Client: What is the starting design, and how does it sit? It is an 80-residue minibinder against a DUF1292 domain-containing protein from Paenibacillus.

Target: MMKYGAEHEEHQFDLKFREAEERGQWRDLYLDLTFKAGQAQPEDLEDPSVLVICNQHGDIVQIVLHDGGCDCEFQFTPMEKAQIEDFVAKHVSV

Starting binder: GPPDLESLIAELLDLSFEIEENPNVDFEEIKRRLEEVIERGKGKPKGVFLDMLDYMEEKARERGVFDFDLDELRERVERR

Consultant: Every structure and binding outcome here is computed, not measured. The binder's first helix lies against target Q25, W26, I53 and D71. Its third helix meets target N55, V61, Q62 and Q75, with salt bridges to D59 and K81.

Client: What do the binder mutations D4S and V48H do?

Consultant: Predicted affinity increases greatly, making this design the running best. H48 keeps valine's backbone hydrogen bond to target Q62, adds another to that residue and rests against V64. S4 only grazes target D71, which trades a salt bridge with binder K44 for a backbone hydrogen bond with E6. Histidine's polar ring plausibly helps, though the mutations come as a pair.

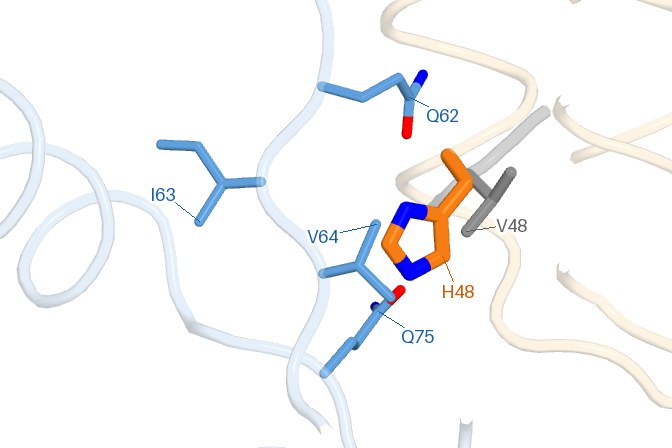
V48H beside target Q62, V64 and Q75, with the old side chain gray, the new one orange and target residues blue. Dashes in these pictures mark polar contacts in a single prediction; the text follows the consensus of the predictions, so the two can differ.

Client: And adding E6M and F17W?

Consultant: Predicted affinity increases, and this becomes the running best, carrying all four mutations. E6 puts a negative charge near target D71. Methionine removes that likely repulsion, keeps the backbone hydrogen bond and reaches the hydrophobic L51 and V64. The larger W17 spans target Q25 and Q56, where phenylalanine meets just Q25. Either could contribute.

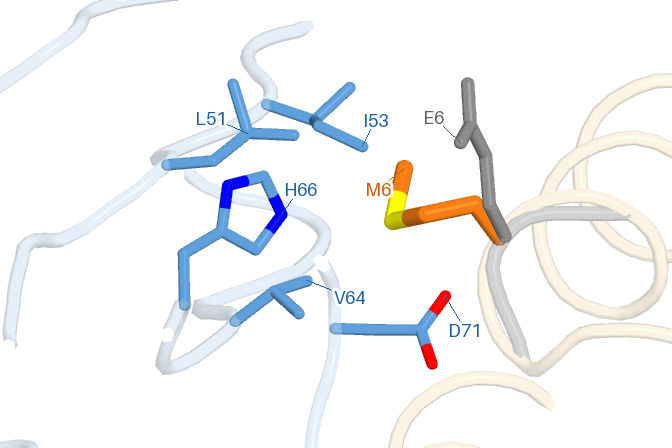
E6M among target L51, V64 and D71.

Client: What about H48M with Y55W?

Consultant: Predicted affinity decreases sharply. M48 loses both hydrogen bonds to target Q62. W55 lies against target D59, I60 and V61 but gives up tyrosine's hydrogen bond to N55. The added packing apparently cannot replace these polar links, and the running best stands.

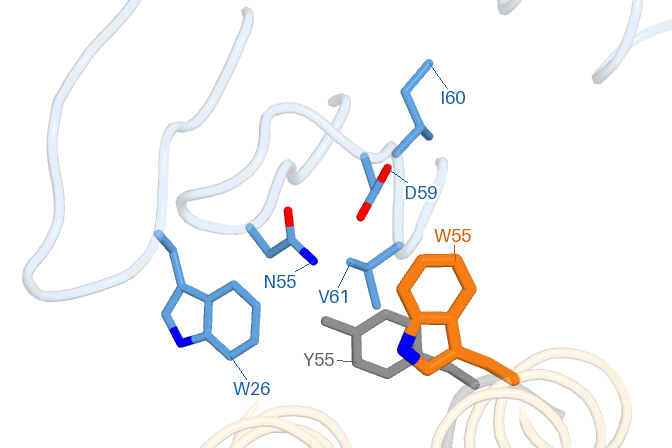
Y55W near target N55, D59, I60 and V61.

Client: How do I9V and L13M fare?

Consultant: They bring a large decrease in predicted affinity. V9 still touches target Q62, and M13 keeps leucine's contacts with W26 and I53 while adding V61. The contacts alone don't explain the drop.

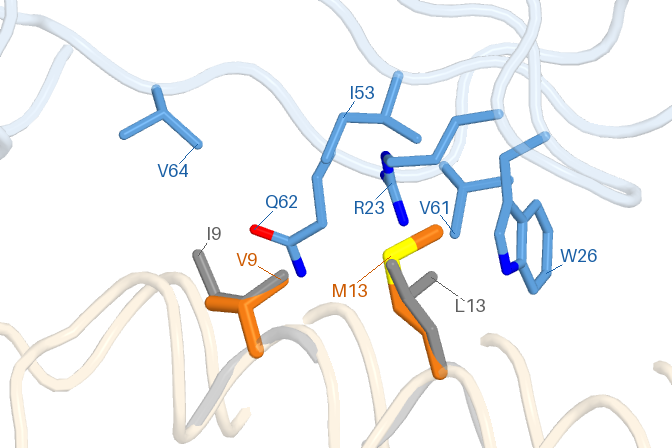
L13M and I9V with target W26, I53, V61 and Q62.

Client: Suppose the running best takes K46I and Y55Q.

Consultant: Predicted affinity decreases steeply. I46 meets target Y4 as lysine does. Q55 hydrogen-bonds to the backbone of target V61 in place of N55, while binder M6 loses D71 and W17 loses Q56. A polar side chain alone may be no substitute for tyrosine's ring and reach.

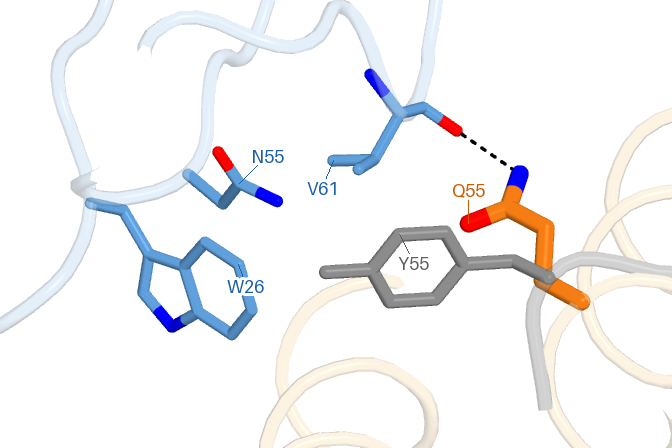
Y55Q with target W26, N55 and V61.

Client: What happens with L5K and W17S?

Consultant: There is a large decrease in predicted affinity, and the binder sits differently. Position 5 leaves target D71, its lysine forming a salt bridge with E19 and touching Y30. S17 meets target W26 instead of Q25 and Q56. Removing two hydrophobic side chains may loosen the first helix's hold.

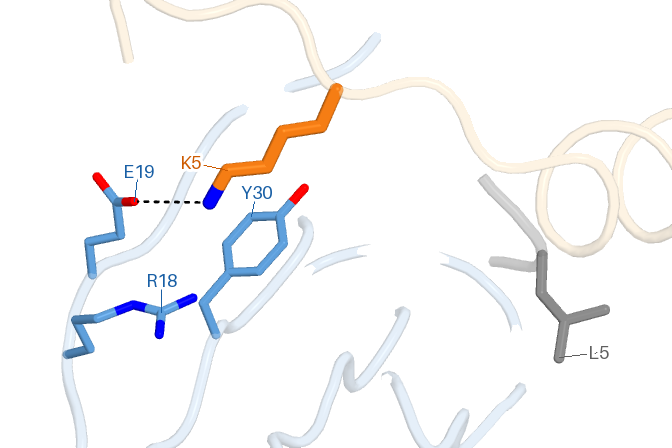
L5K near target R18, E19 and Y30, with the old binder laid onto the new pose.

Client: And E20Q with M52H?

Consultant: Predicted affinity is essentially unchanged, so neither is carried forward. Position 20 just brushes target W26 either way. H52 exchanges methionine's packing against target V61 and Q62 for a hydrogen bond to Q62, perhaps an even trade.

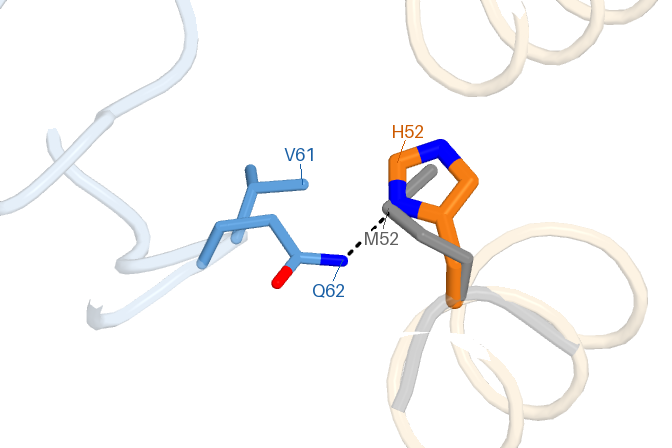
M52H beside target V61 and Q62.

Client: What do G47Y and H48Y give?

Consultant: Predicted affinity holds about level, and the running best stays. Y47 keeps the backbone hydrogen bond to target Q75 and adds packing with M2, Q75 and P78. Y48 keeps the backbone hydrogen bond to target Q62, but its other one now goes to the backbone of L65. Another polar ring seems tolerated, though the extra contacts bring no net gain.

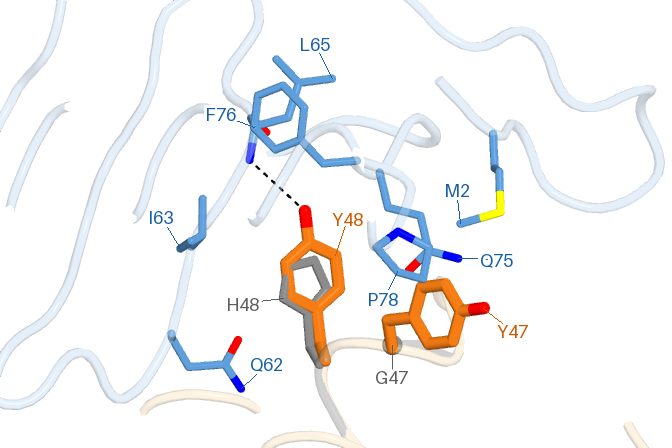
H48Y and G47Y with target M2, Q62, L65, Q75 and P78.

Client: How about L13V and K59S?

Consultant: Predicted affinity decreases markedly. V13 still touches target W26 and I53, while S59 loses lysine's faint contact with N55 and D59. Binder W17 also shifts from target Q56 to W26. The shorter valine may fill its site less well, but that is an inference.

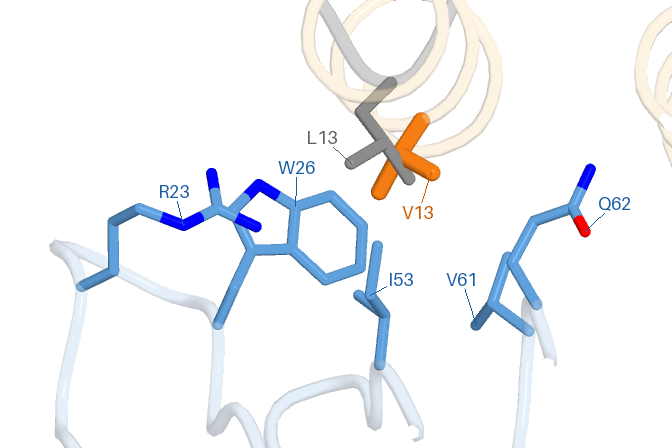
L13V facing target W26, I53 and V61.

Client: What comes of L5A and R80N?

Consultant: Predicted affinity decreases. A5 still touches target D71 and gains a backbone hydrogen bond to it, while binder M6 loses its own. N80 makes a backbone hydrogen bond to target Y4, where arginine has no lasting contact. Losing leucine's bulk may outweigh that gain.

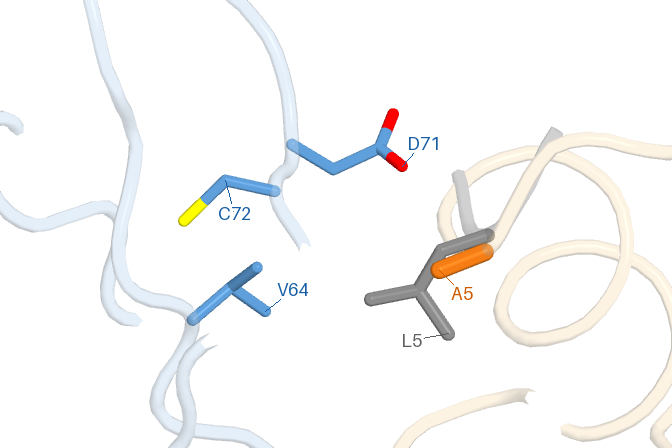
L5A near target V64, D71 and C72.

Client: And M52A together with Y55V?

Consultant: This design decreases predicted affinity. A52 loses target V61 and scarcely reaches Q62. V55 keeps V61 but has no hydroxyl to offer N55. Both smaller side chains probably leave this strand less well covered.

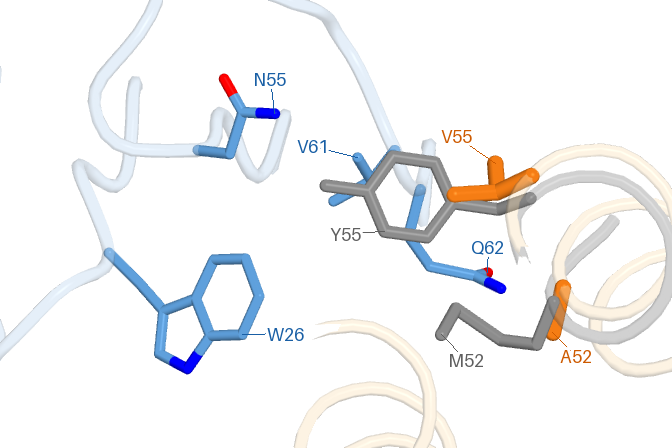
Y55V and M52A with target N55, V61 and Q62.

Client: What about L13I with D51Y?

Consultant: Predicted affinity decreases greatly, and the binder has no reliable placement, so new contacts can't be read. In the running best, L13 lies against target W26 and I53, and D51 pairs with K81. Tyrosine lacks the charge for that salt bridge, which may be part of the loss.

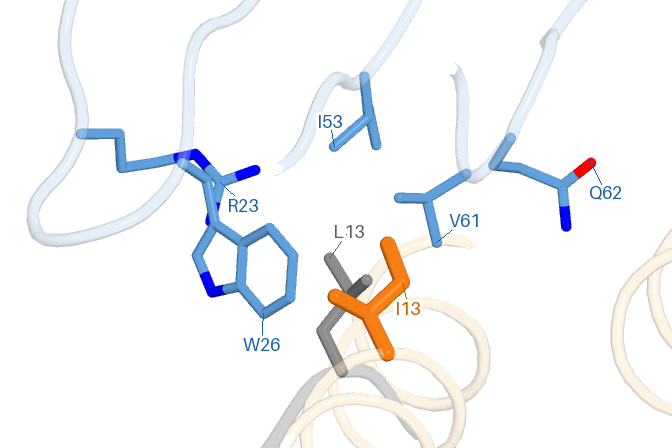
L13I with target W26, I53 and V61.

Client: How does the pair Y55R and R80L do?

Consultant: A decrease in predicted affinity follows. R55 keeps target V61 and forms a salt bridge with D59, but loses the hydrogen bond to N55. Position 80 has no stable contact before or after. That points toward the loss of tyrosine, even with a charge pair in its place.

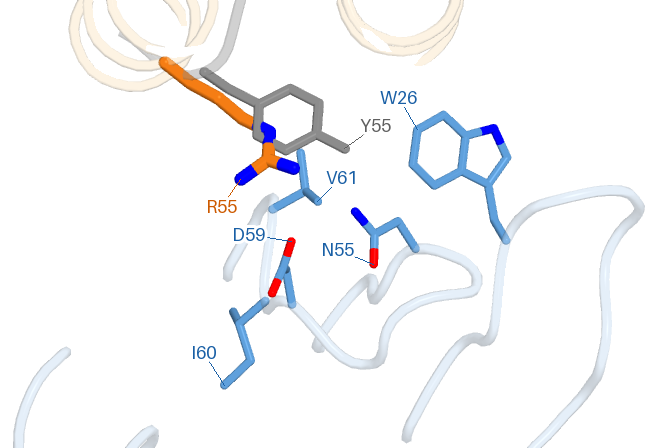
Y55R near target N55, D59 and V61.

Client: And L13I paired with R80K?

Consultant: Predicted affinity decreases sharply. I13 retains target W26 and I53, and K80 adds a backbone hydrogen bond to Y4, so the contacts offer no clear cause. Methionine, valine and isoleucine at position 13 all accompany large drops, suggesting that leucine's shape matters, although each comes with a second mutation.

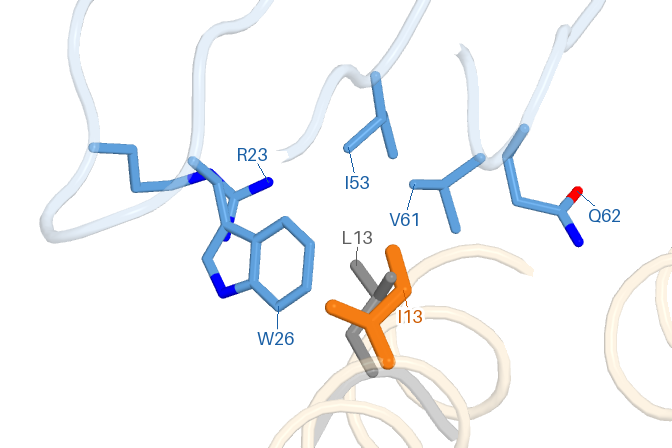
L13I against target W26, I53 and V61.

Client: What do M6I and D51G do?

Consultant: They cause a large decrease in predicted affinity. I6 keeps only target V64, losing L51 and D71, and G51 gives up the salt bridge to K81. Methionine's length and aspartate's charge may both matter. Glycine could also weaken the helix.

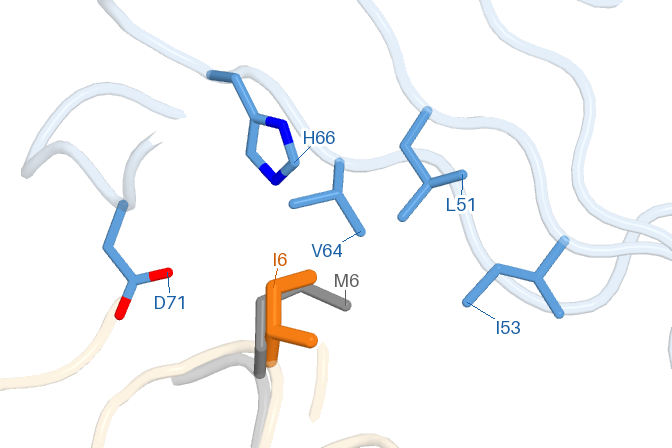
M6I among target L51, V64 and D71.

Client: What about W17V and P45L?

Consultant: Predicted affinity decreases heavily, and the binder's position is too uncertain to assign contacts. The design removes the tryptophan lying on target Q25 and Q56 and the proline against E73 and Q75. Lost surface or a floppier loop could be responsible.

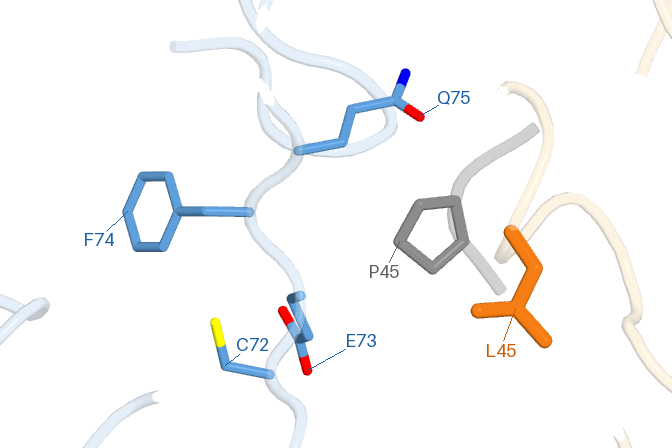
P45L near target E73 and Q75, with the variant laid onto the earlier design's pose.

Client: Which design is best overall?

Consultant: The one carrying D4S, E6M, F17W and V48H. Its predicted affinity increases greatly over the start, and its interface is modelled with confidence.

Final binder: GPPSLMSLIAELLDLSWEIEENPNVDFEEIKRRLEEVIERGKGKPKGHFLDMLDYMEEKARERGVFDFDLDELRERVERR

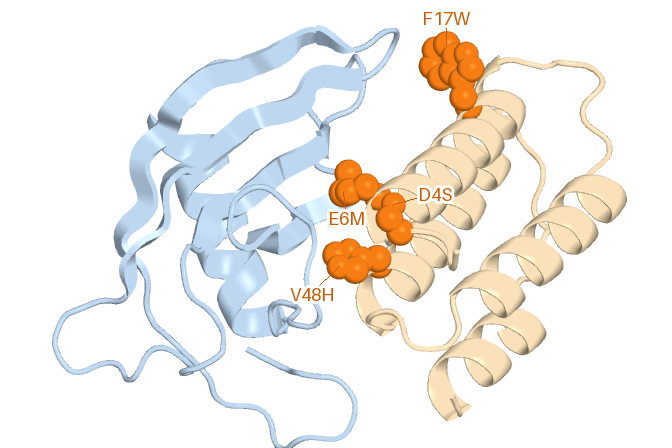
The whole final complex, with the target pale blue, the binder pale orange and the side chains that differ from the start as orange spheres.

Client: So what does this target want from a binder?

Consultant: On the first helix, the predictions favor a long, uncharged M6 reaching target L51, V64 and D71, L13 against W26 and I53, and a large aromatic at 17 over Q25 and Q56. Binder L5 and I9 support these, as does P45 in the loop.

On the third helix, they favor a polar ring at 48 by target Q62 and V64, D51 opposite K81, and Y55 lying on V61 while hydrogen-bonding to N55. Position 52 appears to accept methionine or histidine, and 47 keeps its backbone bond to target Q75 as glycine or tyrosine.

They argue against an acidic residue at 6 beside target D71, shrinking 5 or 17, removing the charge at 51, and replacing L13 or Y55, even with similar side chains. Because the mutations come in pairs, each single-position preference remains an inference.